# Mutations in an antibody Fv against a putative Vibrio quinol monooxygenase

The starting design is an antibody Fv that sits across two helical stretches and an adjoining loop of its target, a putative quinol monooxygenase from Vibrio. All structures and binding changes are computed predictions, not measurements.

Target sequence: MSNINIIATLHTSAFSKESVRTAMKTVESLSRLEDGCIKYDLYEISEEFKGLPSTGGDFLVIETWKDQESLDRHAKSEHFLNLVSKFNEEELKITVQIINKLK

Starting design: VH: EVQLQESGTELVKPGASVKISCKASGYTFTDYDVHWVKQRPEQGLEWIGYIYASDGSAKYNEKFKVKATLTADQSSSTAYMQLNSLTSEDSAVYFCKRRDFDPAIPDYWGQGTTLTVSS VL: DIELTQSPSSLSASLGGKVTITCKASQDVSYYLGWYQHKPGKGPRLLIHYTSRLAPGIPSRFRGSGSGRDYSFSISNLEGGDIATYYCLQTKSGYTFGGGTKLEIK

Modelled complex:
């Protein structure tokens, strides 16, 4: 089976942004240790760069997983559940894109 | 060491306004939301709203949007709730509460302010 | 605002017994549902958050479950200290308490 490539975009509030930053650093570290995690890299999305449009959001994760089973285990992991249980939808909203390299 | 000290018991007449205070100590006031909860013996608990002390932004339960106004004074580390056009339905105990995102940190609640509205 | 319908409004049970309380939301709350214990003269105490995760220091005889709009909370091995009013709370969008359940133990 082909690897699964994901872009996850995190939307925060003024109140939650720093708490989300701290929580996501922990999630990044622990996710990289998971069996089947090939890539899990956290980024902060820059504010608008002089006239260039932005997709919005505050943080972004670029992920690569070996297979669906590995991704499913990640979604049930304690570190992921700890993340989502801290924040309600107004404090953290995660949007996900599954991406494929063009031929 | 985290403490939220509310104003004391208030006795007021119908139609008046009251301003309840919640003085914070033992933490950085501007780092947290302060939430307000109404408690009546027969009607239970109702969430009123919250305010983020850093920027003064507030959010309200729709039921309380006209009744309550939330403010925060960073210099005194004090959150305030003003209740307007008081009726007997506003007689209740009002709690302030500090929210934390970390579930390992316990909730911190004020001691409660008893408001009695009577003629 | 999301409304919560909590059932029953009161319960009576025996020491060592088990009780179950339900909470139905007016719309999907996506596991953002917690349970509070409230005793007279004290502030409410968080027992469970995110449907089933215990707050620190809360014993495992308190349990929560559910999904979507439908959530349950149970207390096993009831003790005298469990006499209280229990509330569900949704935190998905804003904050809304359920109507409460008064628990008495005989």

Numbering is sequential along each chain. Binder residues are labelled VH or VL, and unlabelled residues belong to the target.

At the centre, VH Phe101 lies against Phe15, Ser16, Ser19, Phe87 and Glu91. VH Tyr52 and VH Asp33 also meet Phe15, while VH Arg99 forms a salt bridge with Glu91 and a hydrogen bond to the Lys86 backbone. The VL loops follow the target from Glu78 to Glu90. This design is the first incumbent, the best so far, from which variants are made.

## 1. VH P103N and VL S93D

Taken as a pair, VH P103N and VL S93D are predicted to make the design bind less tightly than the incumbent. VH Pro103 in CDR-H3 rests against Lys86, whereas VL Ser93 in CDR-L3 only grazes Glu90. The variant cannot be placed reliably on the target, and the effects of its mutations cannot be separated. Neither is kept.

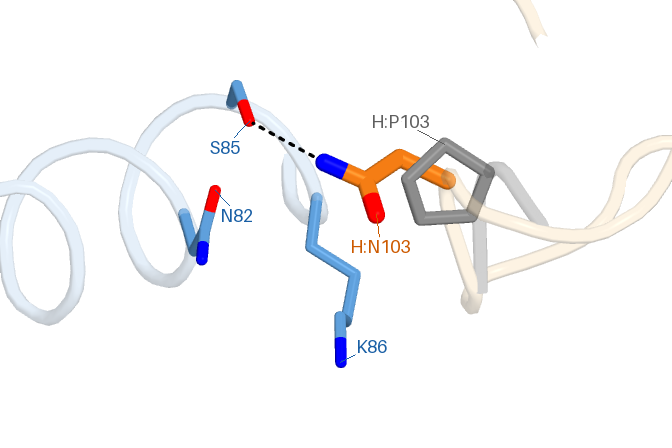
VH P103N near Asn82, Ser85 and Lys86, with the old side chain in gray, the new one in orange and target residues in blue. Throughout, dashed lines are the polar contacts of just the one model drawn; only those that persist from model to model count as bonds in the text.

## 2. VH F101V and VL Y95F

The predicted binding outlook for VH F101V with VL Y95F is negative, and the incumbent stays. VL Tyr95 in CDR-L3 only brushes Asn88 and Glu91, while VH Phe101 in CDR-H3 spans Phe15 and Phe87. Valine is plausibly too short to replace that ring, although no dependable pose confirms this.

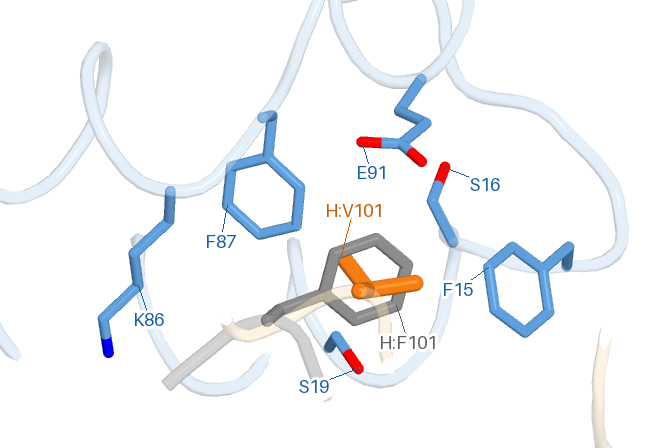
VH F101V with Phe15, Ser16, Ser19, Lys86, Phe87 and Glu91.

## 3. VH P103R, VL Y50D and VL Y95N

Applied to this binder, VH P103R, VL Y50D and VL Y95N are predicted to be strongly detrimental to binding. Arginine would bring a positive charge near Lys86, and aspartate removes the CDR-L2 ring that covers Val84 and Ser85. Either could contribute, as could the change at VL 95, but the new contacts are uncertain. All three are dropped.

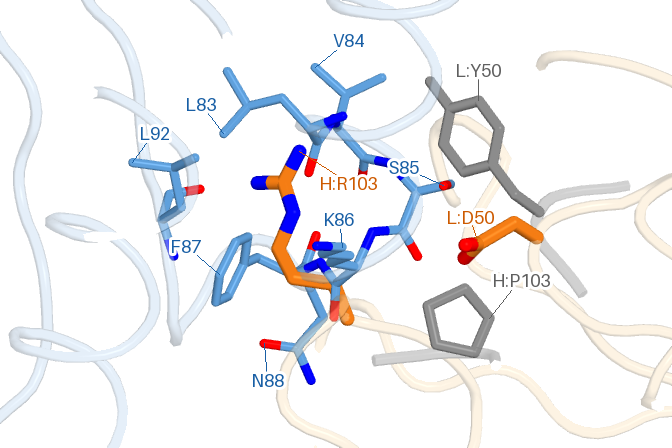
VH P103R and VL Y50D laid onto the earlier design's pose, with Leu83 through Asn88 and Leu92.

## 4. VH P103F

Taken alone, the VH P103F variant is expected to bind less tightly than the incumbent, and it is discarded. A larger hydrophobic side chain does not appear to substitute for proline against Lys86. Proline restricts the backbone and may help shape CDR-H3, though the variant's geometry is too uncertain to show this.

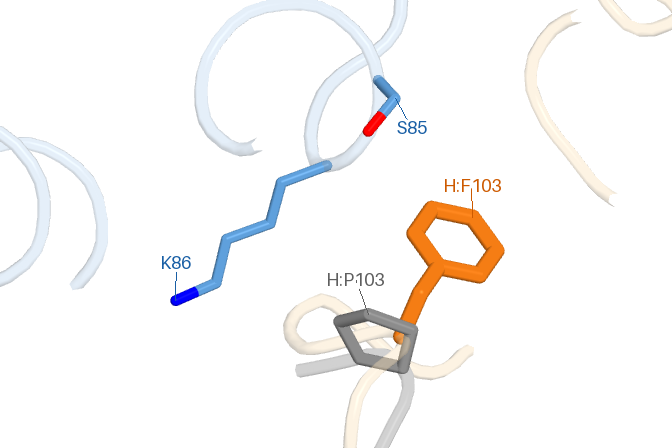
VH P103F beside Ser85 and Lys86.

## 5. VH F101R

For VH F101R, the computed binding outlook is negative, so phenylalanine stays. Arginine could in principle pair with Glu91, but no well-defined complex emerges. The likely inference is that the surface between Phe15 and Phe87 suits a flat, nonpolar ring better than a flexible, charged chain.

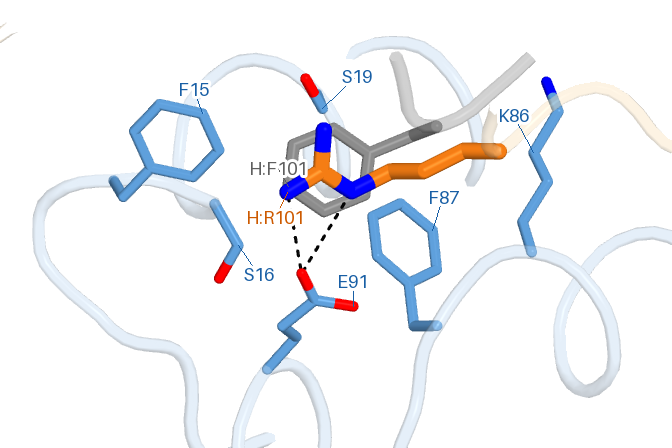
VH F101R among Phe15, Ser16, Ser19, Lys86, Phe87 and Glu91.

## 6. VH Y52Q

In this binder, VH Y52Q is predicted to be detrimental to binding and is not retained. The CDR-H2 tyrosine covers Ala14 and Phe15. Where glutamine would sit is unresolved, but its polar amide probably offers this hydrophobic patch less than a ring does.

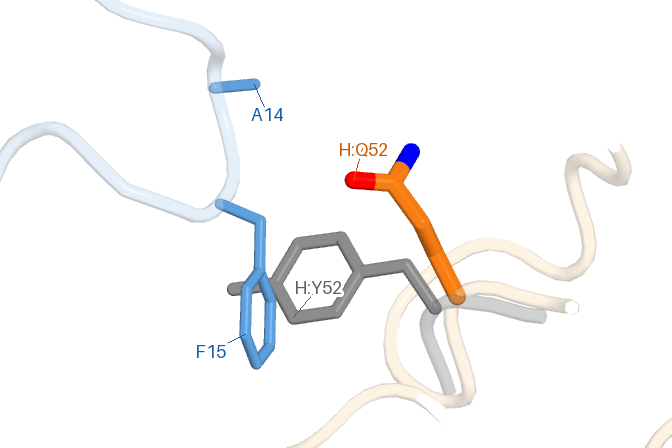
VH Y52Q next to Ala14 and Phe15.

## 7. VL R53H

On its own, VL R53H is predicted to make the design bind far less tightly than the incumbent. VL Arg53 in CDR-L2 forms a salt bridge with Glu78, lies along Leu81 and hydrogen-bonds to Asn82. Histidine is shorter and mostly uncharged at neutral pH, so it probably cannot sustain these contacts, although its placement is unknown. Arginine stays.

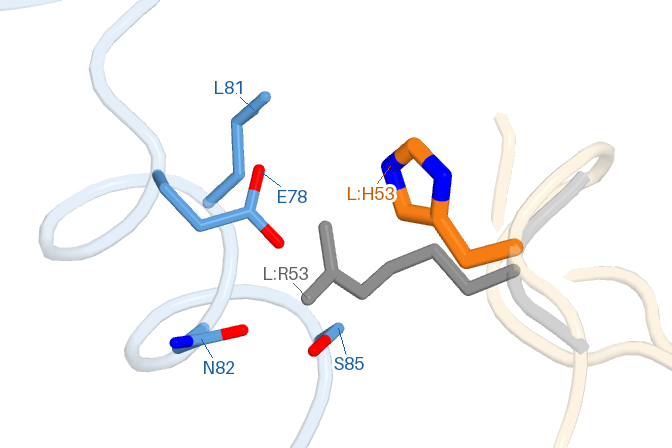
VL R53H laid onto the earlier design's pose, with Glu78, Leu81, Asn82 and Ser85.

## 8. VH S54K

The predicted binding outlook for VH S54K is positive, and this variant becomes the incumbent. Neither serine nor lysine at this CDR-H2 position keeps a steady contact with the target. Elsewhere, VH Tyr32 gains packing against Phe15, and VL Tyr32 loses its hydrogen bond to the Val84 backbone. These shifts do not clearly explain the gain.

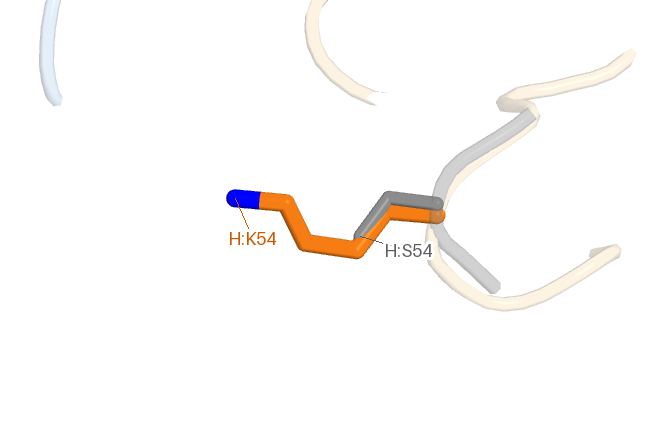
VH S54K, with no target residue close enough to be drawn.

## 9. VH F101Q, VL H49N and VL R53K

Applied together, VH F101Q, VL H49N and VL R53K are predicted to be highly detrimental to binding, and none is kept. They remove the central ring, alter a framework residue that touches Ser85, and replace the partner of Glu78 and Asn82. Lysine preserves the charge but lacks arginine's broad hydrogen-bonding group. With no trustworthy pose, the loss cannot be assigned to any one mutation.

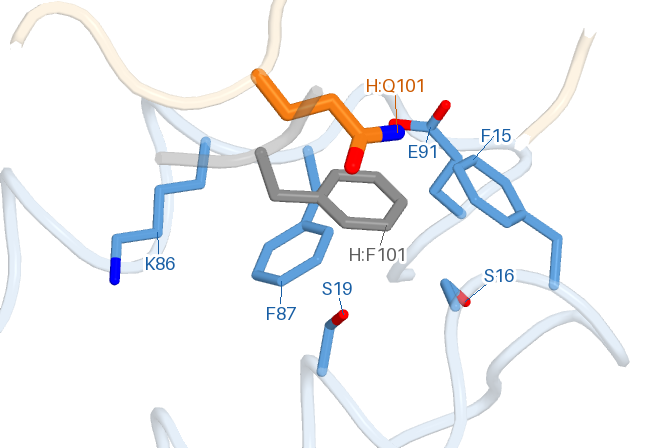
VH F101Q laid onto the earlier design's pose, with Phe15, Ser16, Ser19, Lys86, Phe87 and Glu91.

## 10. VH Y50F, VH F101M and VL Y32N

The variant combining VH Y50F, VH F101M and VL Y32N is expected to bind much less tightly than the incumbent, which stands. VH Tyr50 in CDR-H2 loses the hydroxyl that bonds to Glu90. Methionine keeps VH 101 hydrophobic but not aromatic, and asparagine shrinks the CDR-L1 side chain lying against Asn88 and Glu89. Each is a plausible cost, but the bound arrangement is undetermined.

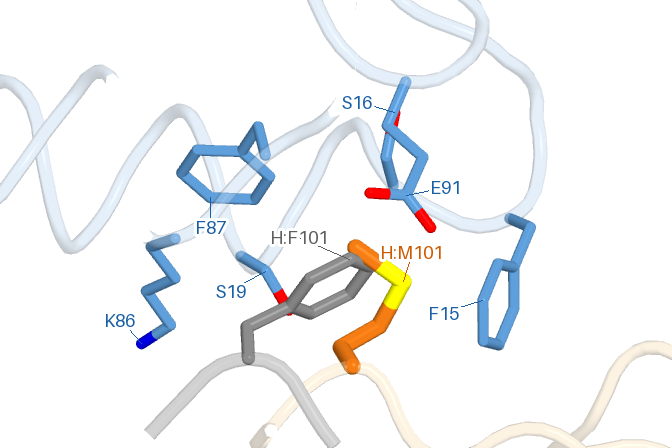
VH F101M with Phe15, Ser16, Ser19, Lys86, Phe87 and Glu91.

## 11. VH D33T and VL Y32R

For VH D33T with VL Y32R, the modelled binding outlook is positive, and both join VH S54K in the incumbent. VH Thr33 in CDR-H1 keeps the contact with Phe15 while removing a negative charge near Glu91. VL Arg32 retains packing against Asn88 and Glu89 and adds hydrogen bonds to the backbone of Val84 and Phe87.

Nearby, VH Tyr50 gains packing against Phe15 and Glu90, while VH Tyr32 and VH Arg99 lose theirs against Phe15. Both mutations make the binder more positive opposite an acidic loop, which may explain the gain, but neither is tested alone.

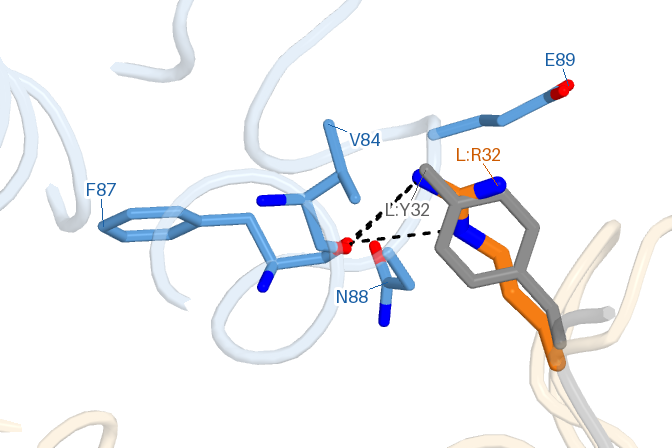
VL Y32R with Val84, Phe87, Asn88 and Glu89.

## 12. VH I105T, VL V29I and VL T91D

Applied to this binder, VH I105T, VL V29I and VL T91D are predicted to be beneficial for binding, and all three are carried forward. VH 105 in CDR-H3 and VL 29 in CDR-L1 have no persistent target contact before or after. VL Thr91 in CDR-L3 skims Asn88 and Glu89, its replacement skims only Asn88, and VL Arg32 loses packing against Glu89. The contacts do not account for the improvement.

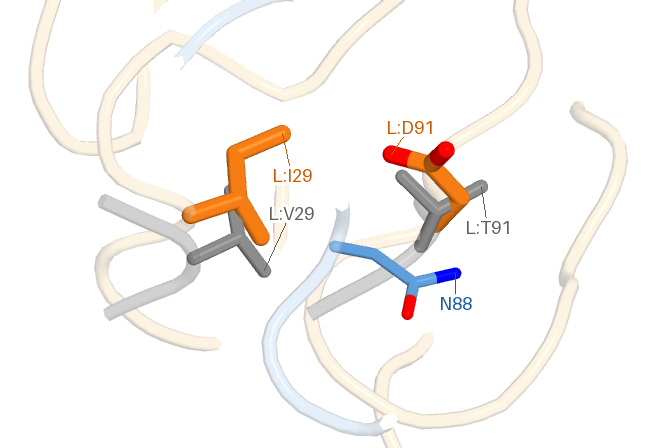
VL T91D and VL V29I, shown with Asn88.

## 13. VH P103A, VL R32Q and VL D91S

Taken as a whole, the variant with VH P103A, VL R32Q and VL D91S is predicted to bind less tightly than the incumbent, and it is set aside. VH Ala103 loses the proline's contact with Lys86. VL Gln32 still meets Asn88 but lacks the hydrogen bond to the Phe87 backbone, while VL Ser91 remains marginal at Asn88. The lost contacts offer a reasonable explanation, though their shares are unknown.

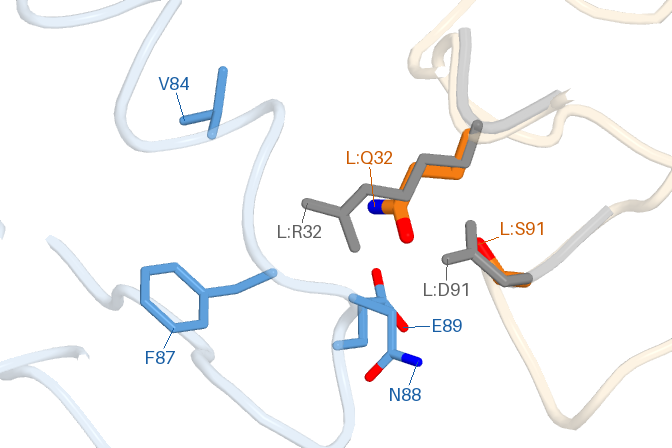
VL R32Q and VL D91S with Val84, Phe87, Asn88 and Glu89.

## 14. VH Y50D and VH F101S

The predicted binding outlook for VH Y50D with VH F101S is strongly negative, leaving the incumbent unchanged. VH Asp50 loses the tyrosine's hold on Phe15 and Glu90, and the latter may repel it. VH Ser101 still touches Phe15 and Phe87 and gains a hydrogen bond to Ser19, but no longer reaches Ser16 or Glu91. That bond apparently cannot make up for the loss of both rings.

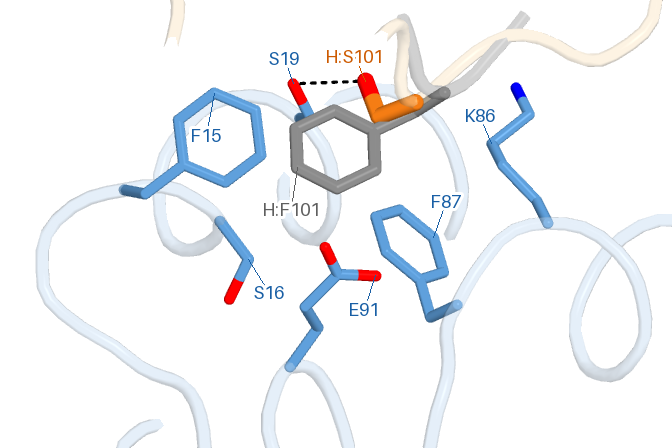
VH F101S among Phe15, Ser16, Ser19, Lys86, Phe87 and Glu91.

## 15. VH Y50L

Applied by itself, VH Y50L is predicted to be strongly detrimental to binding and is rejected. Tyrosine lies against Phe15 and Glu90 and hydrogen-bonds to the latter, whereas leucine makes no lasting contact. Hydrophobicity alone seems insufficient here, and the position probably needs the ring's reach, its hydroxyl or both.

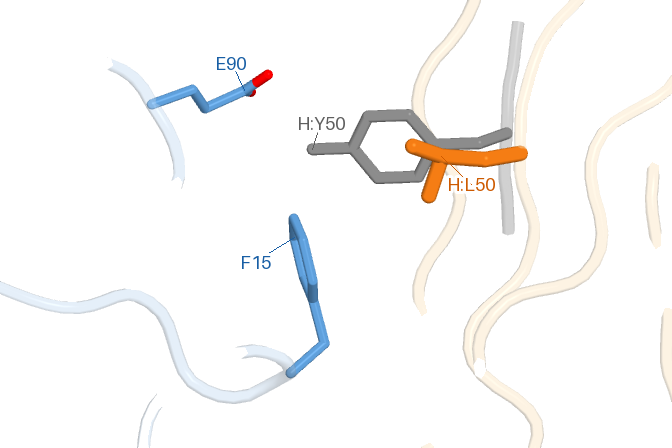
VH Y50L beside Phe15 and Glu90.

## The final design and what the target favors

The best design is variant 12, carrying VH D33T, S54K and I105T with VL V29I, Y32R and T91D. It is predicted to bind far better than the starting design, with moderate confidence in the modelled interface.

Final design: VH: EVQLQESGTELVKPGASVKISCKASGYTFTDYTVHWVKQRPEQGLEWIGYIYAKDGSAKYNEKFKVKATLTADQSSSTAYMQLNSLTSEDSAVYFCKRRDFDPATPDYWGQGTTLTVSS VL: DIELTQSPSSLSASLGGKVTITCKASQDISYRLGWYQHKPGKGPRLLIHYTSRLAPGIPSRFRGSGSGRDYSFSISNLEGGDIATYYCLQDKSGYTFGGGTKLEIK

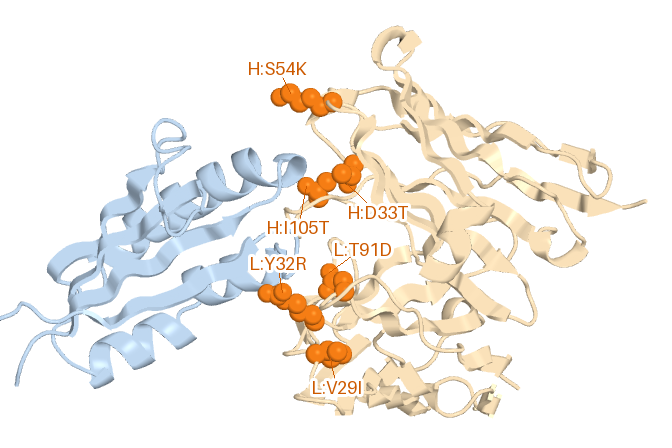
The whole final complex, with the target in pale blue, the binder in pale orange and side chains that differ from the start as orange spheres.

The predictions favor aromatic side chains around Phe15, namely phenylalanine at VH 101 and tyrosine at VH 50 and VH 52. They also favor proline at VH 103 against Lys86 and arginine at VL 53 facing Glu78 and Asn82. Single mutations support each preference, with the largest predicted losses at VH 50 and VL 53.

The acidic loop is met by positive charge, with VL Lys92, VH Lys59 and VH Arg99 pairing with Glu89, Glu90 and Glu91 respectively, although no variant tests these salt bridges. A neutral threonine at VH 33 and a backbone-binding arginine at VL 32 are favored as a pair. Charge is not the whole explanation, since VL Asp91 also arrives in a favorable set.

The predictions argue against trading the interface rings for aliphatic, polar or charged side chains, replacing VH Pro103, or shortening VL Arg53. Positions with little or no target contact appear to leave more room for improvement.